Designing a minibinder against a DUF4362 protein

The binder covers a surface built mostly of strands and loops, where hydrophobic side chains lie among acidic and basic ones. That surface belongs to the DUF4362 domain-containing protein of Bacillus weihaiensis, and the 65-residue minibinder meets it with two helices and the loop between them.

Target sequence: MNENELSRGVSSDFIPSVEDIVDSHGDIRNLETFFTYLEKVSEKVPETIRVVKYTTEGAPIIHDLAYDGENHIISTIDSTRDEFGQGDISRAICKSIEKEEMVDRTDYSLSGCDVVEHDRLILVEWE

Starting binder: QRYAVYVIEVEVDGKPYVAEFELPADASLREVLIEAIREMYKKYGNDRRFREVSRLLSEALREVR

The two are predicted to dock like this:
């Protein structure tokens, strides 16, 4: 029984680039790129990544994380394609990415953001 | 195989976070909590409070044998 449900559901004209980290409801593409980014941050090397998460309705939420090579991560969240509100582009300056290991997963979160809405989960790494 | 509906609710800052899902009726509490976290992530993974929801559910999971 071959149903084509997984190839549809994108309600916007946005197409992630091949290098983007894409989280399709917990199914994460390019997770290794995220780990490389964490290494760059630990080494004080400037780097930028894009994390794309889809809402349950299929709208992309685009989260850019630009490490400046010093003390700050510039977080930009583009929600303009989310139909369930007046989506916007929100920007914050954050201090760190925190890793929290649990029995079933590892959570990665932004911390120390000057806009509190950016103090949130970036990704979940499932066991 | 008999299935049951499980409803798990966590409240953070006065807002309820709810997952409803099916598992076998003999599912362990551990299996229920793990599935609840996964369903919560699908539904609320873009919510700024999900970090705290996730933490609370993991504390419950840690208490289960």
């Amino acid at each position: 029984m071959n149903e084509n449900e997984l190839s549809r559901g994108v309600s916007s004209d946005f197409i992630p680039s091949v290098e983007d980290i894409v989280d399709s409801h917990g199914d994460i593409r390019n997770l290794e790129t995220f780990f490389t980014y964490l290494e760059k941050v630990s080494e004080k090397v400037p780097e930028t990544i894009r994390v794309v998460k889809y809402t349950t309705e299929g709208a992309p939420i685009i989260h850019d994380l630009a490490y400046d090579g010093e003390n700050h991560i510039i977080s930009t969240i583009d929600s303009t394609r989310d139909e369930f509100g007046q989506g916007d582009i929100s920007r914050a300056i954050c201090k760190s990415i925190e890793k929290e290991e649990m029995v079933d997963r590892t959570d990665y979160s932004l911390s120390g953001c000057d806009v509190v809405e950016h103090d949130r989960l970036i990704l979940v790494e499932w066991e | 195989q008999r299935y049951a509906v499980y409803v798990i609710e966590v409240e953070v800052d006065g807002k309820p976070y709810v997952a409803e899902f099916e598992l076998p009726a003999d599912a362990s509490l551990r299996e229920v909590l793990i599935e609840a976290i996964r369903e919560m992530y699908k539904k609320y993974g873009n919510d700024r409070r999900f970090r705290e929801v996730s933490r609370l559910l993991s504390e419950a999971l840690r208490e289960v044998r």

Every structure and outcome here is a computed prediction, and no binding has been measured. Each trial alters the incumbent, the best design so far, and is judged against it. Substitutions always refer to the binder.

1. Problem: In helix 1, I34 grazes target D104; in helix 2, S58 rests on target M102 and hydrogen-bonds to target R105. What does I34L/S58D do? Solution: It ranks better and becomes the incumbent. L34 packs against target V103 and D104, and D58 forms a salt bridge with target R105, although binder S54 and L61 lose some contacts. Closer packing, charge pairing or both could be responsible.

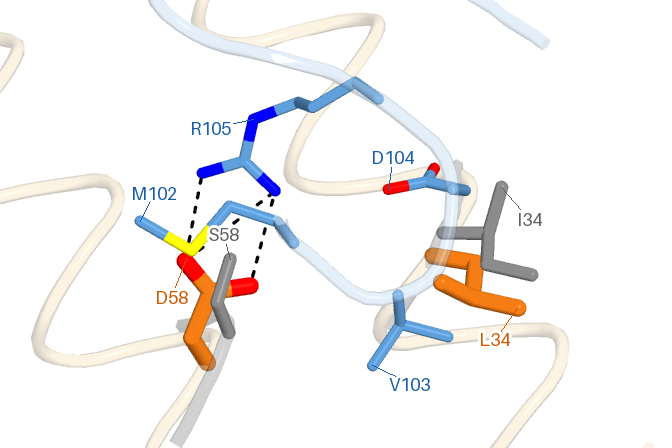
I34L/S58D beside target M102, V103, D104 and R105, with old side chains gray, new ones orange and target residues blue. Only one of the repeated predictions is pictured each time, with dashes for its possible hydrogen bonds; the text counts only contacts that most of the models share.

2. Problem: R38 in helix 1 lies against target W126, and N46 in the loop touches target K53 and I61. How does the more hydrophobic R38L/N46I fare? Solution: It ranks far worse. The binder can no longer be placed with confidence, so there are no reliable contacts to show which substitution is responsible.

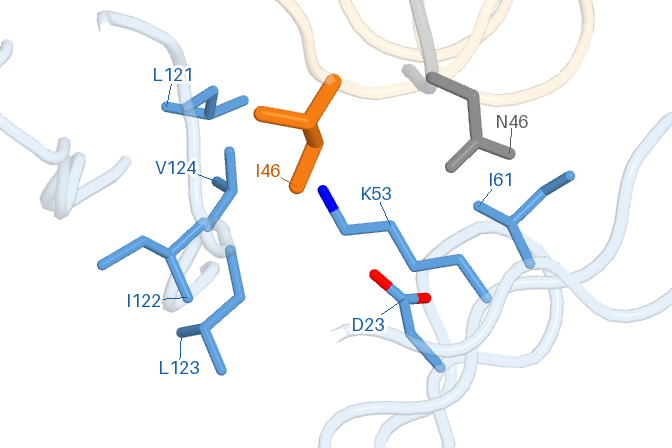
N46I laid onto the incumbent's pose, near target K53, I61 and L121.

3. Problem: What happens with R38L alone, replacing the arginine that rests on target W126? Solution: This also ranks far worse, again without a dependable pose. Leucine here is enough to do the damage, perhaps because arginine's reach and positive charge suit a site with acidic neighbors such as target D104.

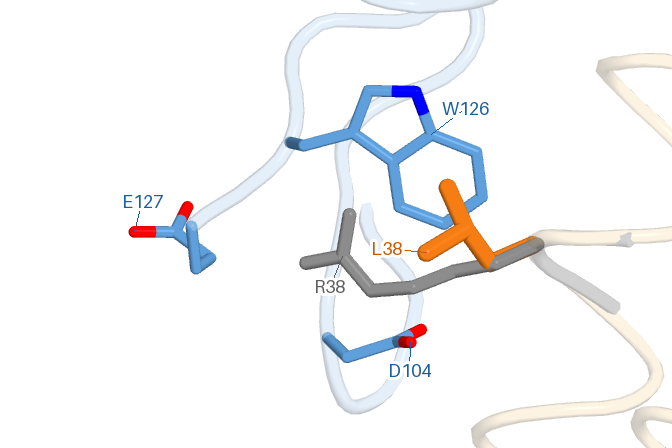
R38L overlaid on the incumbent's pose, with target D104, W126 and E127.

4. Problem: F50 in helix 2 packs against target L121. Does adding a hydroxyl through F50Y matter? Solution: The ranking is about the same, and F50 stays. Tyrosine keeps the contact, which suggests that the shared ring does the work.

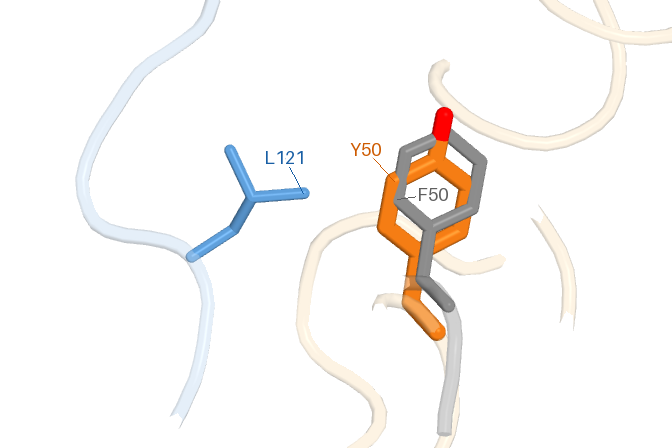
F50Y beside target L121.

5. Problem: Binder R38 touches target W126, while binder D58 pairs with target R105. What follows from R38L/D58T? Solution: The variant ranks far worse, and its placement is uncertain. Since R38L does as much alone, we learn little about threonine at 58.

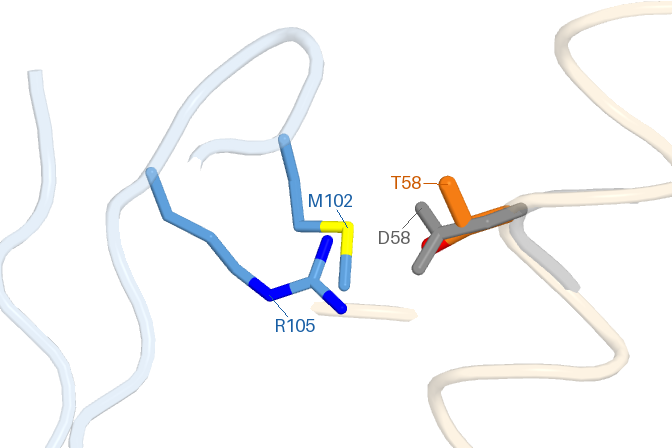
D58T superimposed on the incumbent's pose, near target M102 and R105.

6. Problem: F50L/D58M replaces the ring lying on target L121 and the acid paired with target R105. Where does it rank? Solution: Far worse than the incumbent. No trustworthy pose emerges. The loss of the ring, of the charge or of both may be the cause.

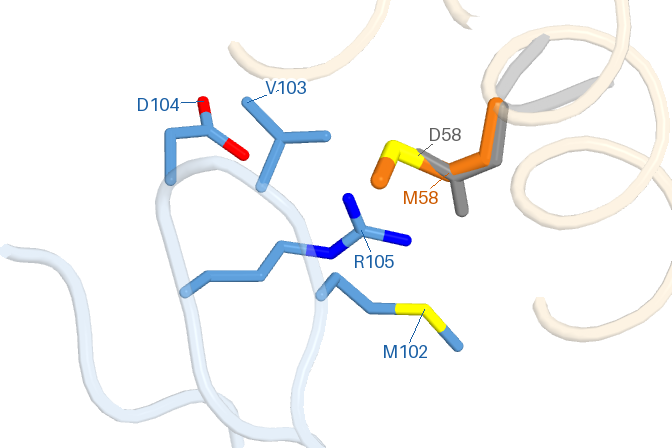
D58M laid onto the incumbent's pose, beside target M102 through R105.

7. Problem: Loop residue N46 touches target K53 and I61, while R51 in helix 2 forms a salt bridge with target E98 and contacts target S109. What about N46Y/R51K? Solution: It ranks far better, and both substitutions are carried forward. Y46 spreads across target K53, Y54, T55 and I61. K51 trades the arginine's partners for target R120, and binder L34 leaves target D104. The broad ring plausibly covers these strand residues more fully than asparagine can, though this trial cannot divide the credit.

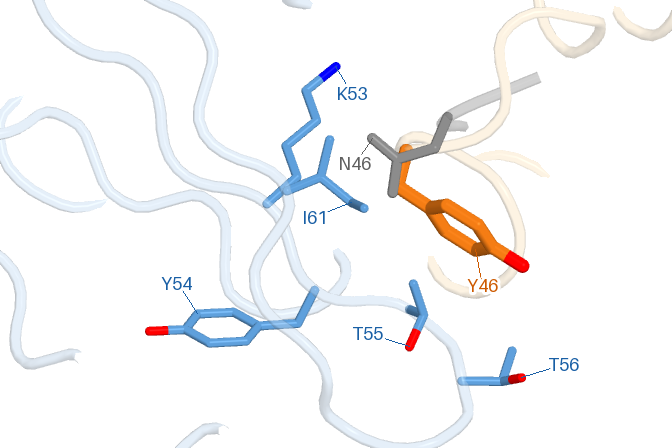
N46Y with target K53, Y54, T55, T56 and I61.

8. Problem: I37 in helix 1 packs against target R105. How does a charge fare there, as I37R? Solution: It ranks worse, so I37 remains. R37 forms a salt bridge with target D104 but sits close to the like charge of target R105. Binder R38 loses its own bridge to D104, present in this incumbent, and binder L34 and R48 lose packing. Repulsion and competition for one acid probably outweigh the new pairing.

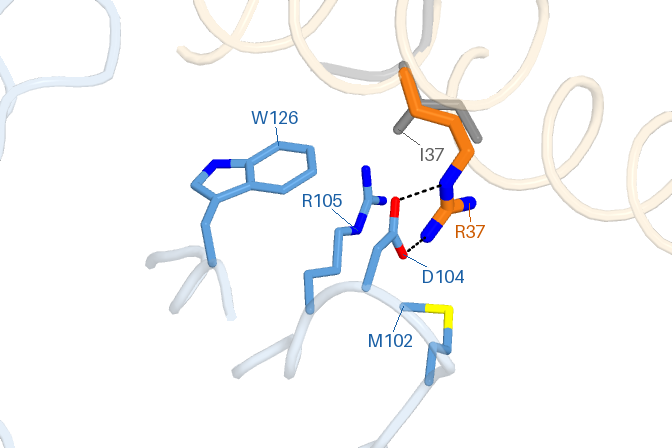
I37R among target M102, D104, R105 and W126.

9. Problem: R48 in the loop leans on target E117. What does R48K change? Solution: The ranking barely moves, and the incumbent stands. K48 touches target E117 and R120, so arginine's particular head group seems unnecessary.

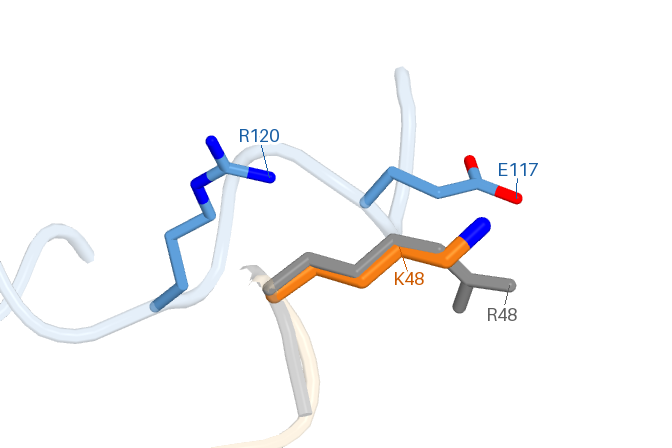
R48K near target E117 and R120.

10. Problem: Binder Y46 covers target K53, Y54, T55 and I61. Binder D58 touches target M102 and pairs with target R105, close to the acidic target D107. What comes of Y46N/D58R? Solution: The pair ranks far worse, with no reliable placement. Removing the ring and setting a positive charge beside target R105 are both plausible costs.

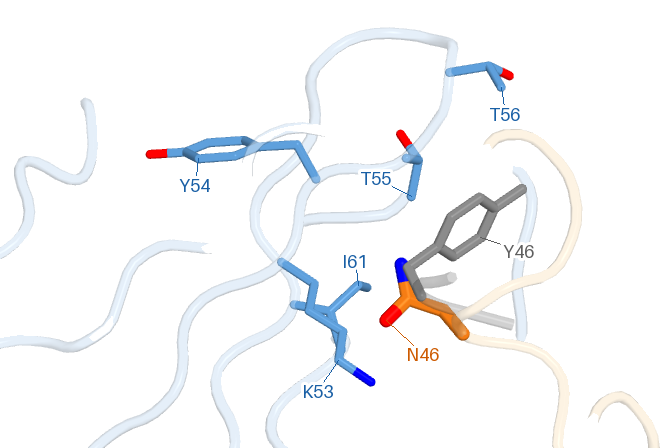
Y46N beside target K53, Y54, T55, T56 and I61.

11. Problem: Y46N/R48P changes the tyrosine on those same target strands and the arginine on target E117. How does this loop compare? Solution: It ranks far worse. N46 keeps target K53 and I61 and makes a backbone hydrogen bond to target R120, but no longer reaches target Y54 or T55. P48 rests on target R120, while binder R38 and K42 lose polar contacts. Either reduced coverage or proline's rigidity could explain the fall.

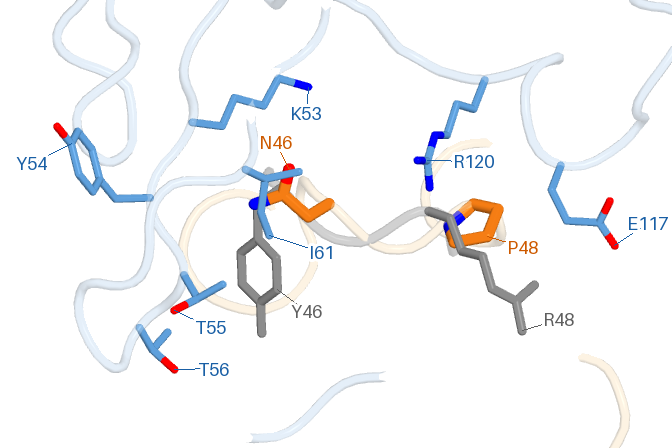
Y46N/R48P with target K53, Y54, T55, I61, E117 and R120.

12. Problem: In helix 1, R38 pairs with target D104 and touches target W126, while K42 meets target H25 through packing and a backbone hydrogen bond. What does R38F/K42V do? Solution: The result ranks far worse. V42 preserves both interactions, and F38 still touches the tryptophan but cannot form the salt bridge. Together with R38L, this points to the lost arginine, although valine's low helix propensity may contribute.

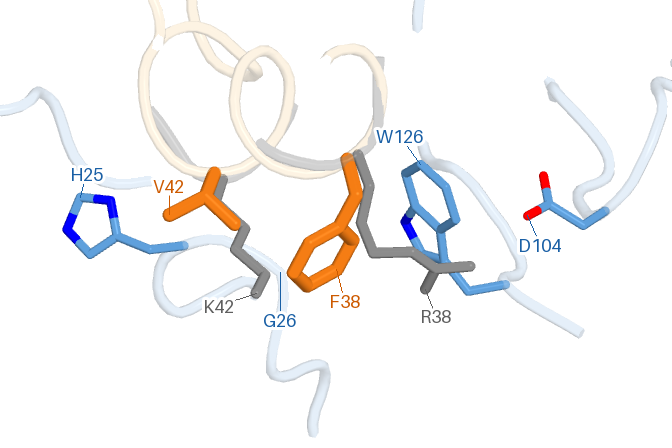
R38F/K42V near target H25, G26, D104 and W126.

13. Problem: What if R48P alone replaces the arginine on target E117? Solution: It ranks about level with the incumbent and is not adopted. P48 contacts target R120 instead. Since the loop tolerates proline, Y46N is the likely cause of the fall in trial 11.

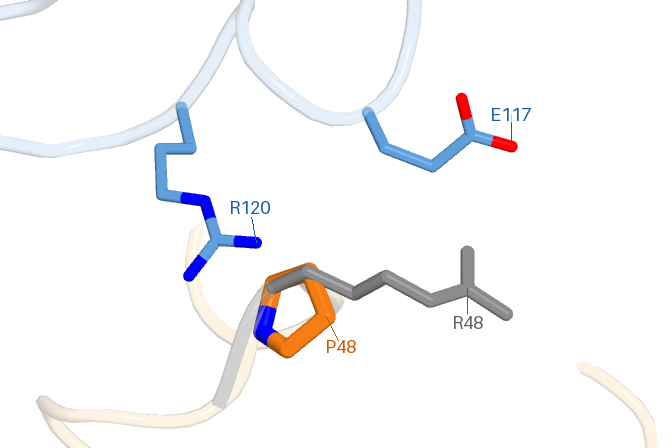
R48P beside target E117 and R120.

14. Problem: R30 in helix 1 only brushes target V103, and K51 in helix 2 lies against target R120. How does R30Y/K51E rank? Solution: Far worse. Y30 remains peripheral, while E51 keeps the contact and adds a hydrogen bond to the backbone of target L121. Elsewhere, binder L34 and I37 lose their packing on target V103 and R105. A loosened helix 1 or the charge reversal at 51 may be responsible; the contacts at the substituted sites do not explain the result.

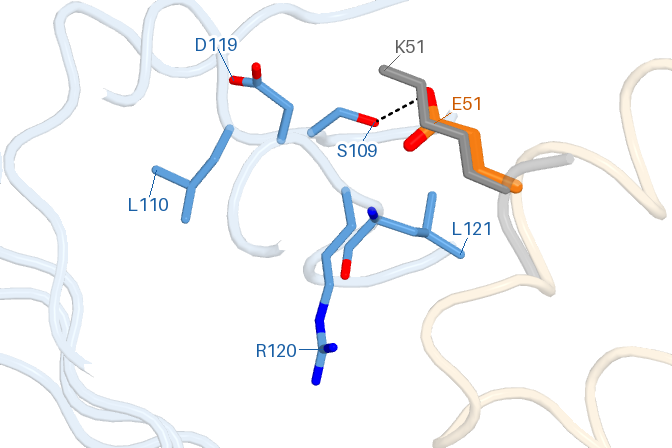
K51E among target S109, L110, D119, R120 and L121.

15. Problem: Binder I37 rests on target R105. What happens when I37V shortens it by a carbon? Solution: The design ranks better and takes over as incumbent. V37 touches both target R105 and W126. Binder L34 shifts from target V103 to D104, binder K51 gains target S109, and binder S54 gains a backbone hydrogen bond to target R105. The smaller side chain may let the helices settle more comfortably, even though binder R38 and D58 lose their salt bridges.

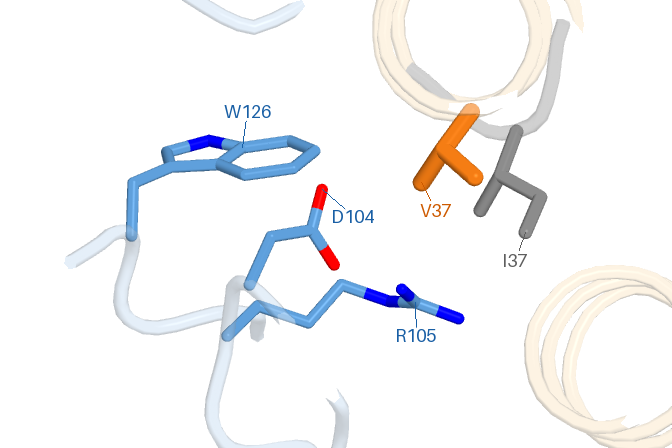
I37V with target D104, R105 and W126.

16. Problem: D47 in the loop skims target R120, and R62 in helix 2 packs against target V103. What is the effect of D47E/R62T? Solution: It ranks worse and is set aside. E47 stays marginal and T62 hardly reaches target V103. Binder R55 loses its salt bridge with target E100, though binder R48 gains target R120. Reduced contact along helix 2 is a reasonable explanation, but neither substitution is tested alone.

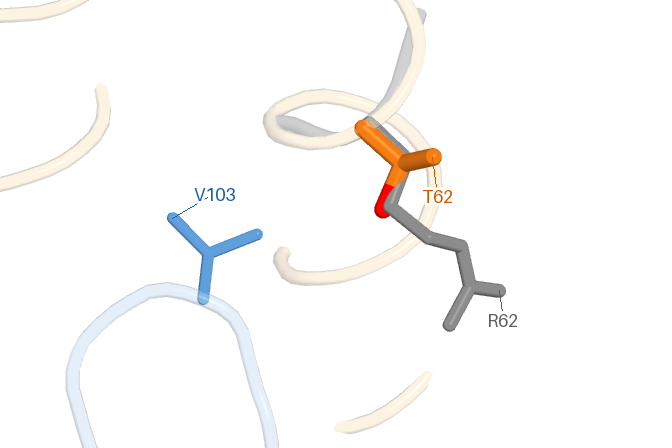
R62T beside target V103.

The best design overall comes from trial 15. It carries I34L/I37V/N46Y/R51K/S58D, ranks far better than the start and has a confidently predicted interface.

Final binder: QRYAVYVIEVEVDGKPYVAEFELPADASLREVLLEAVREMYKKYGYDRRFKEVSRLLDEALREVR

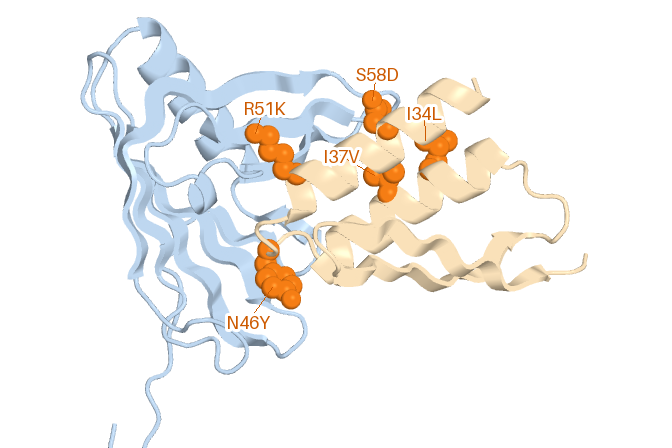
The final complex, with the target pale blue, the binder pale orange and the side chains that differ from the start as orange spheres.

What does this target want from a binder? In the loop, the predictions favor tyrosine at 46, lying across target K53, Y54, T55 and I61, while position 48 accepts arginine, lysine or proline. In helix 1, they favor a small hydrophobic residue at 37 and arginine at 38, both against target W126. Binder Y41, never varied, spans target D23, G26, L121, V124 and W126. In helix 2, either phenylalanine or tyrosine at 50 suits target L121. Binder L34, K51 and D58 belong to the favored design, but each arrives with another substitution, so their individual worth is unresolved.

The predictions argue against hydrophobic replacements at 38, arginine at 37 beside target R105, and a return to asparagine at 46. On weaker evidence from paired substitutions, they also discourage an acid at 51 or a short side chain at 62. Fit appears to matter more than any particular salt bridge, since designs here can lose one and still rank better.